# Editing a minibinder against a GGDEF domain-containing protein

The target is a GGDEF domain-containing protein from Thermotogaceae, or possibly one domain of it. The binding site is mostly helical, a strip of hydrophobic and aromatic side chains flanked by charged residues, with a strand and loops at one end.

Target sequence: MRVYVELSDKDTFEKLCSAISLSGGVVVARQIDADLFVGEKIHSFLGTVLIANEVPEDLTGVIDVLLPSRSLEYYLLKFRMIFYSLAYGVSLEDFLNEEIYKSHRYNFPLSVLMARLMNFDVHFLQRIYNVFKTQARESDKLFVHDSSIIGVLPYTDLEGAKVFAKRVLRRSRTVNYSGKTPELVISVAQVSRDDEAFDLLGKLKFIIERAIQTGQRIVLA

The binder has 91 residues and lays two helices across this site.

Starting design: MSKKELKKESLKEIKEILEMLFEIQKILLKIMEILPKMFKKVAKENEETGDEEAYELEKEIKKLMKKIFKMNRSISKLEWRLNSIENKLKK

In silico complex, binder last:
Amino acid sequence: MRVYVELSDKDTFEKLCSAISLSGGVVVARQIDADLFVGEKIHSFLGTVLIANEVPEDLTGVIDVLLPSRSLEYYLLKFRMIFYSLAYGVSLEDFLNEEIYKSHRYNFPLSVLMARLMNFDVHFLQRIYNVFKTQARESDKLFVHDSSIIGVLPYTDLEGAKVFAKRVLRRSRTVNYSGKTPELVISVAQVSRDDEAFDLLGKLKFIIERAIQTGQRIVLA
Amino acid sequence: MSKKELKKESLKEIKEILEMLFEIQKILLKIMEILPKMFKKVAKENEETGDEEAYELEKEIKKLMKKIFKMNRSISKLEWRLNSIENKLKK
């Protein structure tokens, strides 16, 4: 976990940096290099660990709120828990369960896809993610989890999700790195009212693994 | 009881509650040193065998970890609120 820390109080800043490092994170010098922001304000696009005595009513994008001017032990405990939470995909499952609830409550179709590289390379993953991002609608949400790309597609039935999957597969063939092209497999499912995020993600993973064995590239749940 | 004595007792009580919350979080962290290891073991067994019991155990361990993360975030919110009250009482 690469962390950018911005704090005016030097003592707290040093304790935060120490706690992050001791918890297995890496403090970075530039915001552009970070996966996580720690500071006195909520970041515009990075997840935020907010350090404040006063907190705004809207905590959108806030992972946790910590007190300033505390001990190293306090910050170490907090960051160890935060890093565990981020490592186990809590935000993906929480988001997906909320979308499943909304889909049922407001009666709109919802689909989920999982994309995995058969020839994994982090440069492929990054470039494929950018392909997904360019094809996704504003309402769509993309996650990277367990070396896979997860797409949550509100207002999208199975046929629409299949079209999206075929489109990103086709565009992914133009990706080239070190003379090689990505070998991508996508599983797609339309959400039903009885689904939970954990079960749905597990089903999509299982179907991808079967598709790899049979040579299929898009598999329906 | 005077206003000063009540304020002093309230500050002491807030401090004791904050200490108790910190001790609870230490216990939660100790649990989180074990559960991820169990989760990885069960997830690997499920991936290799497809056994239904392994799948259900993986799911239950994940649910427990989520509950612990929720509890930790709730404690952070309580600590923030208690600190705010403490600061107002000191002024």

Every structure and outcome here is a computer prediction, and none comes from a laboratory measurement. Each mutant is made from the working design, the best so far, and compared with it. Edited residues always belong to the binder, and the partners they touch belong to the target.

## P36S and E47S

Q: On the first helix, P36 rests against the target's Y84 and Y88, while E47 sits near the like-charged E209. What happens when both become serine?

A: The mutant is predicted to bind better and becomes the working design. S36 keeps both tyrosine contacts and adds a hydrogen bond to Y88, while S47 has no steady partner. The new bond, relief of charge repulsion or both could be responsible.

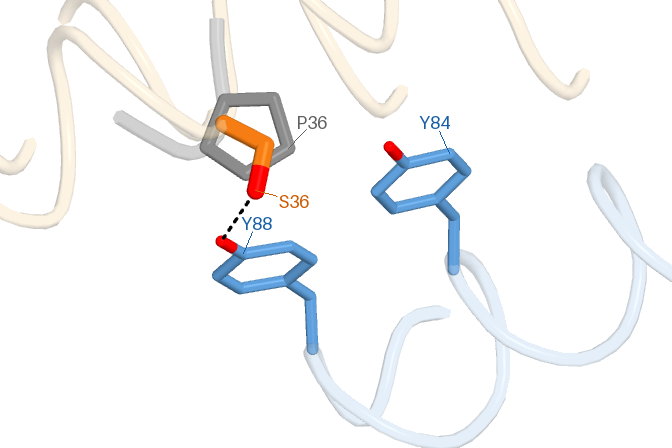
P36S beside target Y84 and Y88, with the old side chain gray, the new one orange and target residues blue. Only one of the repeated predictions is pictured each time, with dashes for its possible hydrogen bonds; the text goes by what most predictions agree on, which may be fewer bonds.

## Q25E and K59N

Q: Q25 touches target L77. On the second helix, K59 forms salt bridges with E196 and D199 and leans on F198. How do glutamate and asparagine fare?

A: The ranking holds about level, so neither is kept. E25 gains a salt bridge to K78, but N59 loses touch with the target, as do its binder neighbours Y55 and E58. Gain and loss may cancel.

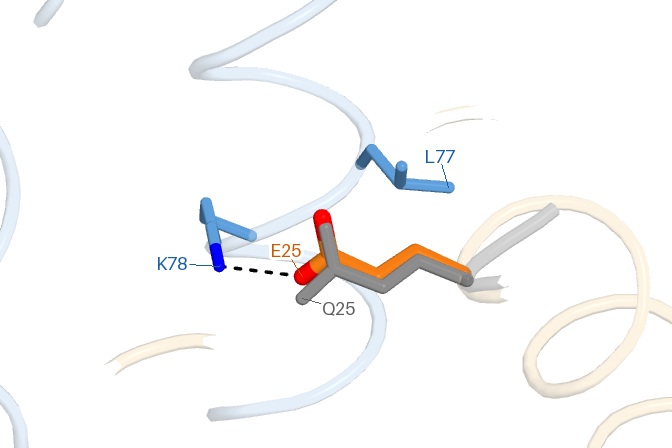
Q25E with target L77 and K78, the old binder laid onto the new pose.

## M65S and F69Y

Q: Midway along the second helix, M65 touches target Y88, and F69 covers M81, Y84, S85 and V90. Do more polar side chains suit them?

A: This mutant ranks worse and is dropped. S65 still reaches Y88, while Y69 hydrogen-bonds to the backbone of I63 but leaves M81 and Y84. The binder's S36 also loses Y88. Thinner hydrophobic packing is a plausible cause, though neither edit is isolated.

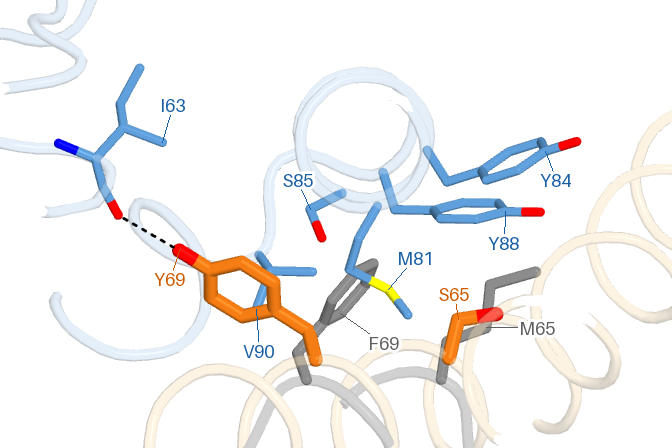
M65S and F69Y among target I63, M81, Y84, S85, Y88 and V90.

## F39Y and E58A

Q: F39 lies against target Y88, and E58 against F198. What comes of adding a hydroxyl to one and trimming the other?

A: The score barely moves, and the working design stands. Y39 keeps the ring contact, while A58 only grazes F198, suggesting that the glutamate contributes little.

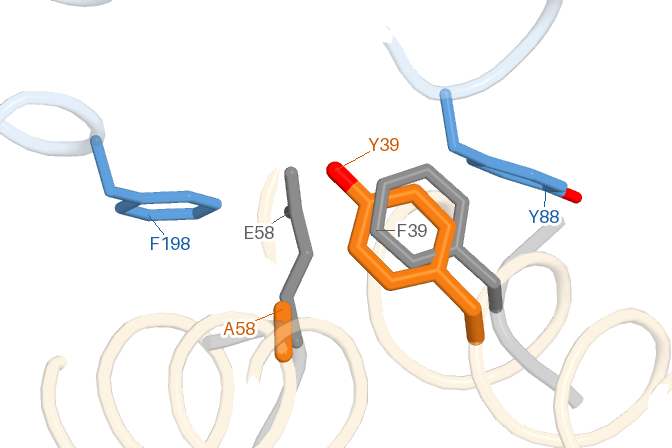
F39Y and E58A with target Y88 and F198.

## F69S and N83D

Q: F69 spans the target's central patch around M81 and V90. Near the binder's end, N83 touches L67 and hydrogen-bonds to R70. What do serine and aspartate do here?

A: They rank about the same and are not kept. S69 trades its packing for a hydrogen bond to S85, and D83 forms a salt bridge with R70. Either the ring is dispensable or the polar contacts make up for it.

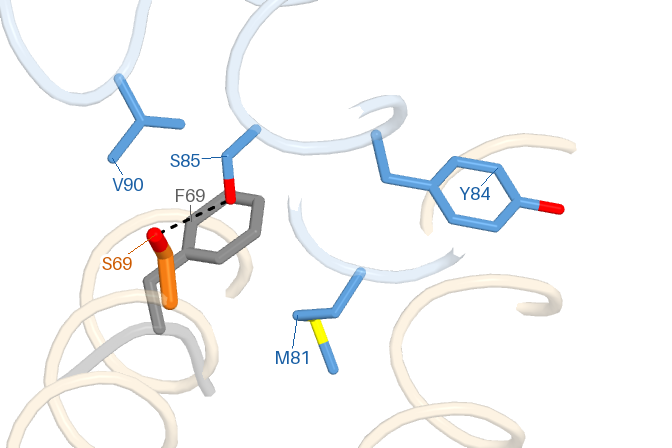
F69S with target M81, Y84, S85 and V90.

## M32G

Q: M32, on the first helix, nestles against target M81 and Y84. What if its side chain is removed?

A: The mutant is inferior by the score, so methionine stays. G32 makes no lasting contact. The cost probably comes from lost hydrophobic packing, and glycine may also loosen the helix.

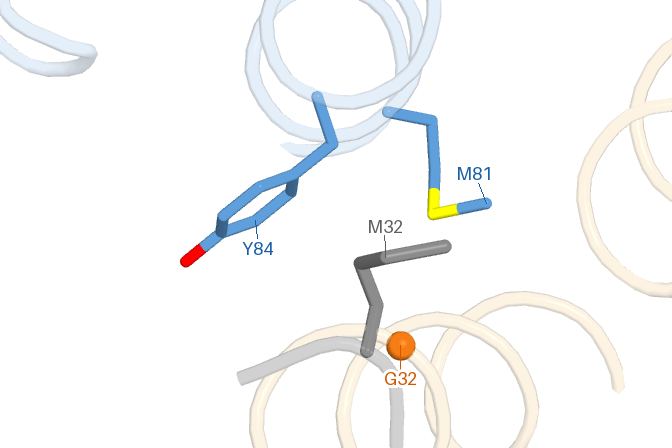
M32G with target M81 and Y84.

## F69V

Q: How does a small branched side chain compare with the F69 ring against target M81, Y84, S85 and V90?

A: Predicted binding is essentially unchanged, and phenylalanine remains. V69 reaches only S85 and V90, so the ring's wider coverage appears to add little.

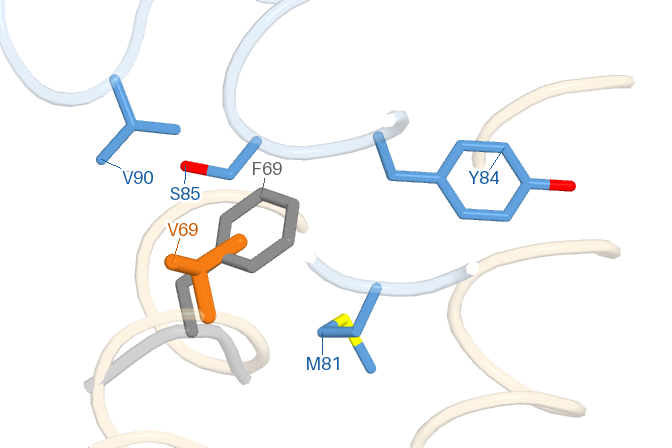
F69V with target M81, Y84, S85 and V90.

## K59R

Q: K59 pairs with the target's acidic E196 and D199 and touches F198. Does the type of positive side chain matter?

A: The two rank alike, and lysine is retained. R59 makes the same contacts, so either residue seems able to supply the charge.

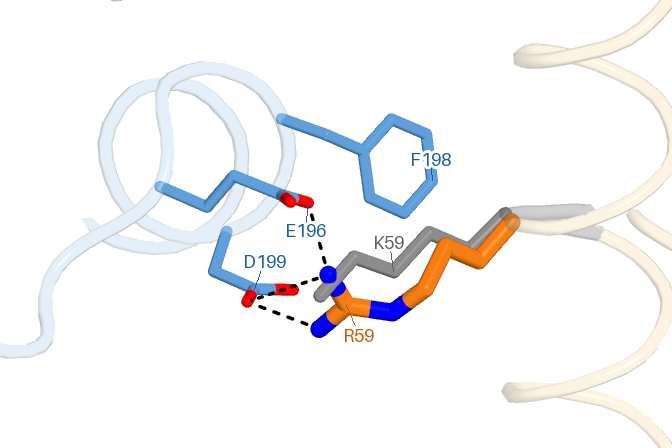
K59R with target E196, F198 and D199.

## F39Y and K59R

Q: What if F39, beside target Y88, changes together with K59, beside E196, F198 and D199?

A: The result is a near tie, and neither edit is adopted. Both new residues reproduce the old contacts, and the hydroxyl of Y39 finds no target partner.

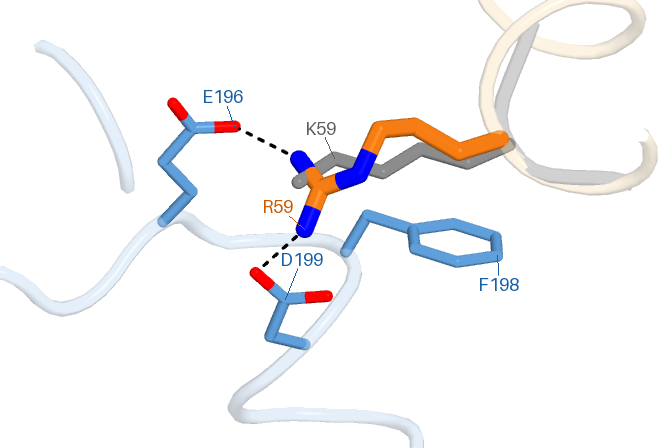
K59R in the double mutant, with target E196, F198 and D199.

## K62R

Q: K62, on the second helix, lies against target Y88 and F198, hydrogen-bonds to the Y88 backbone and forms a salt bridge with E93. What does arginine change?

A: Very little by the score, so it is not kept. R62 repeats these interactions, apparently offering nothing that lysine lacks.

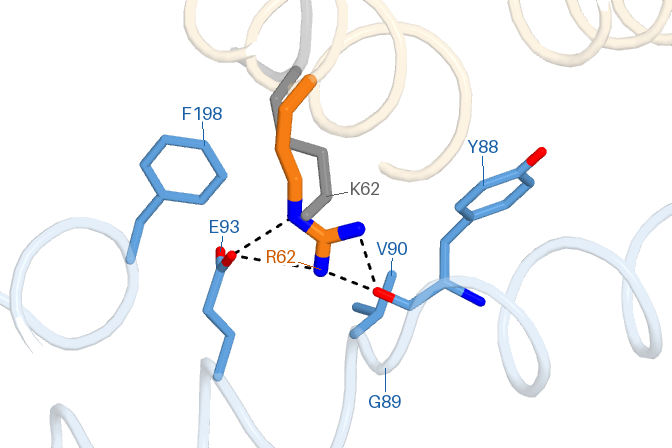
K62R with target Y88, E93 and F198.

## Q25H and K66N

Q: Q25 touches target L77, while K66 rests on V90 and pairs with E93. How do histidine and asparagine compare?

A: The mutant ranks on a par with the working design, which stays. H25 adds packing against K78, and N66 keeps V90 but gives up E93. That salt bridge may matter little, or gains elsewhere may offset its loss.

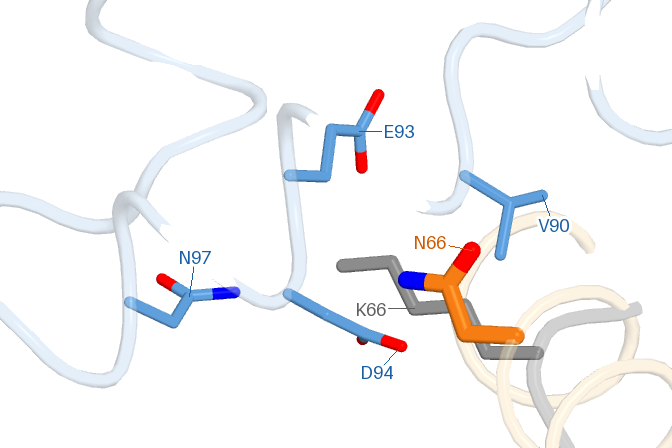
K66N with target V90, E93, D94 and N97.

## K62F

Q: K62 meets target E93 and the Y88 backbone with its charged tip, and also lies against Y88 and F198. What happens with an aromatic ring in its place?

A: The mutant ranks better, and K62F is carried forward. F62 gives up the salt bridge and hydrogen bond and sits against Y88, E93 and F198. A ring probably fits these aromatic neighbours more snugly than a flexible chain does, with no charge to pull out of water.

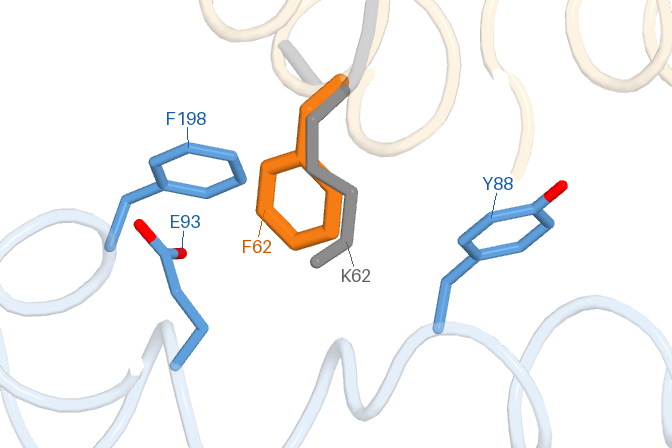
K62F with target Y88, E93 and F198.

## K66L and N83I

Q: K66 now touches target V90 and pairs with both E93 and D94. N83 touches L67 and hydrogen-bonds to R70. What if both become hydrophobic?

A: This mutant is superior by the score, and both edits join the working design. L66 presses on V90 and E93, I83 rests on L67, and the binder's K70 takes over the salt bridge to D94. Matching nonpolar side chains to V90 and L67 likely helps, but the credit cannot be divided between the edits.

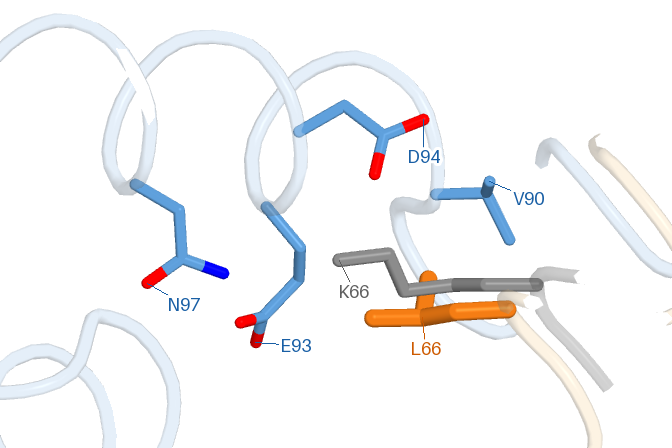
K66L with target V90, E93, D94 and N97.

## F62G and L66R

Q: F62 contacts target Y88, E93 and F198, and L66, one turn along, contacts V90 and E93. What follows from glycine and arginine?

A: The pair is predicted to bind worse and is discarded. G62 loses hold of the target, whereas R66 keeps its packing and adds a salt bridge to E93. The missing ring is the likelier cause, though the returning charge may contribute.

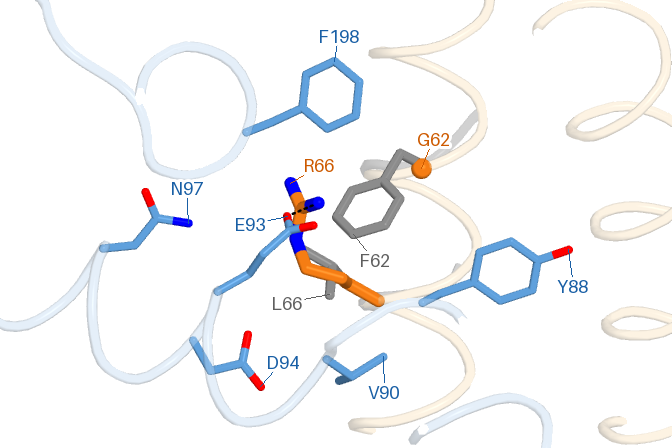
F62G and L66R with target Y88, V90, E93 and F198.

## E79I

Q: E79, late in the second helix, forms a salt bridge with target K78. How does a hydrophobic residue do there?

A: It makes no real difference to the ranking, and glutamate stays. I79 finds no stable partner, which suggests that this salt bridge is worth little.

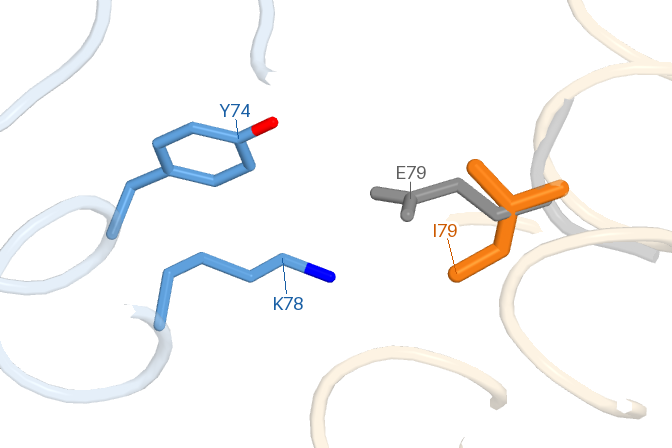
E79I with target Y74 and K78.

## L66N and E79L

Q: L66 sits on target V90 and E93, and E79 pairs with K78. What if the first turns polar and the second nonpolar?

A: The mutant ranks worse and is set aside. N66 only brushes V90 and D94, and L79 hardly reaches K78. Since E79I gives up the same salt bridge without penalty, lost leucine packing at position 66 is the likelier explanation.

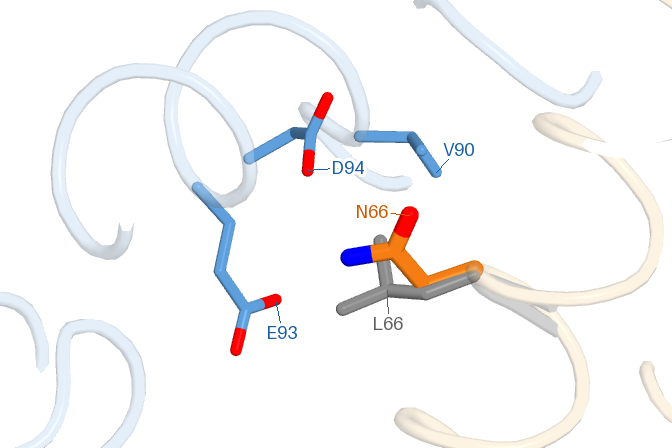
L66N with target V90, E93 and D94.

## F62N and K70R

Q: F62 lies against target Y88, E93 and F198, while the binder's K70 pairs with D94. How do asparagine and arginine perform?

A: By the score they are inferior, so neither is kept. N62 hydrogen-bonds to E93 and touches F198 but loses Y88, while the new arginine preserves the D94 bridge. This points toward the lost ring, although the binder's W80 also sheds some contacts.

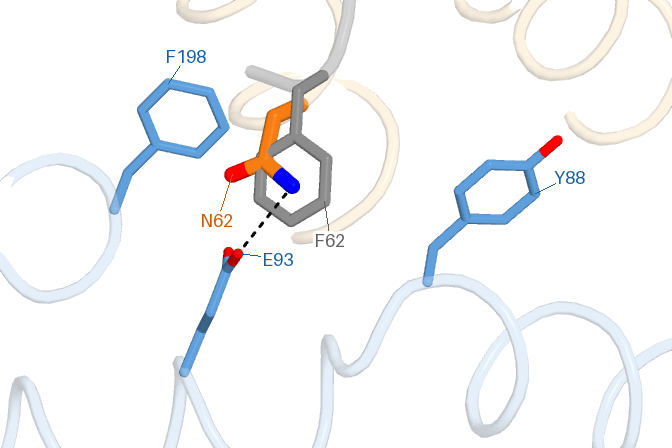
F62N with target Y88, E93 and F198.

## F62H and W80N

Q: F62 meets target Y88, E93 and F198. W80 spreads over N53 to V55 and V65 to L67, hydrogen-bonding to the V65 backbone. What do smaller, more polar residues do?

A: Predicted binding is worse, and the working design is unchanged. H62 still touches Y88 and F198 and adds hydrogen bonds, but N80 retains only V55. Losing the broad tryptophan surface probably hurts, though the more polar ring at 62 may share the blame.

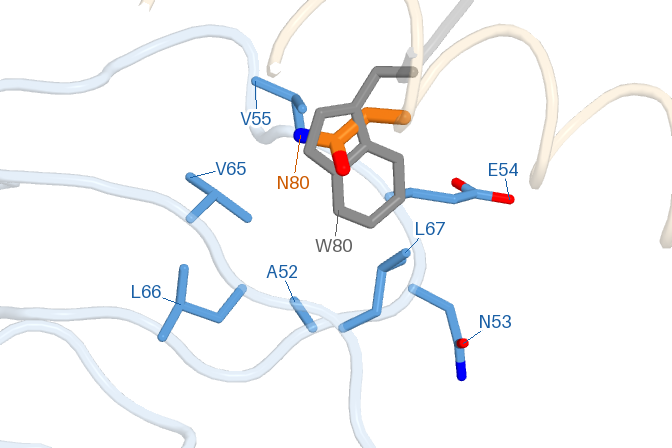
W80N with target N53, E54, V55, V65, L66 and L67.

## The final design: P36S, E47S, K62F, K66L and N83I

The best design overall carries these five edits. It ranks far better than the start, and its interface is predicted with confidence.

Final sequence: MSKKELKKESLKEIKEILEMLFEIQKILLKIMEILSKMFKKVAKENSETGDEEAYELEKEIFKLMLKIFKMNRSISKLEWRLISIENKLKK

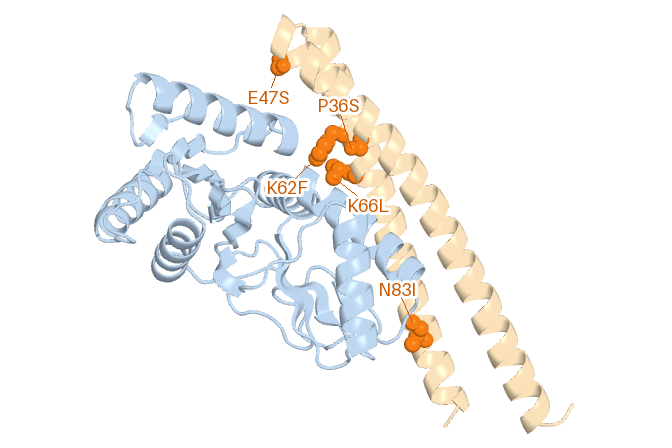
The final complex, with the target pale blue, the binder pale orange and side chains that differ from the start as orange spheres.

## What this target wants from a binder

The predictions favor hydrophobic packing along the binder's second helix. The clearest case is phenylalanine at 62, against target Y88 and F198. Paired edits also support leucine at 66 on V90, tryptophan at 80 across the loop and strand, and possibly isoleucine at 83 on L67.

On the first helix, they favor keeping methionine at 32 against target M81 and Y84. Serines at 36 and 47 are favored as a pair, one bonding to Y88 and the other removing an acid near E209. The binder's F22 and L29 cover the surface around target L77, although no mutant tests them.

There is more freedom elsewhere. Binder position 69 accepts valine, 39 accepts tyrosine, 59 takes either lysine or arginine, and 79 can do without its salt bridge. Mutants that add a salt bridge at 25 or 83 rank no better, though each also carries a second edit.

The predictions argue against glycine at 32, small or polar replacements for the binder's F62, L66 and W80, and the combination of M65S with F69Y. In those mutants, new hydrogen bonds and salt bridges do not appear to repay the loss of nonpolar contact.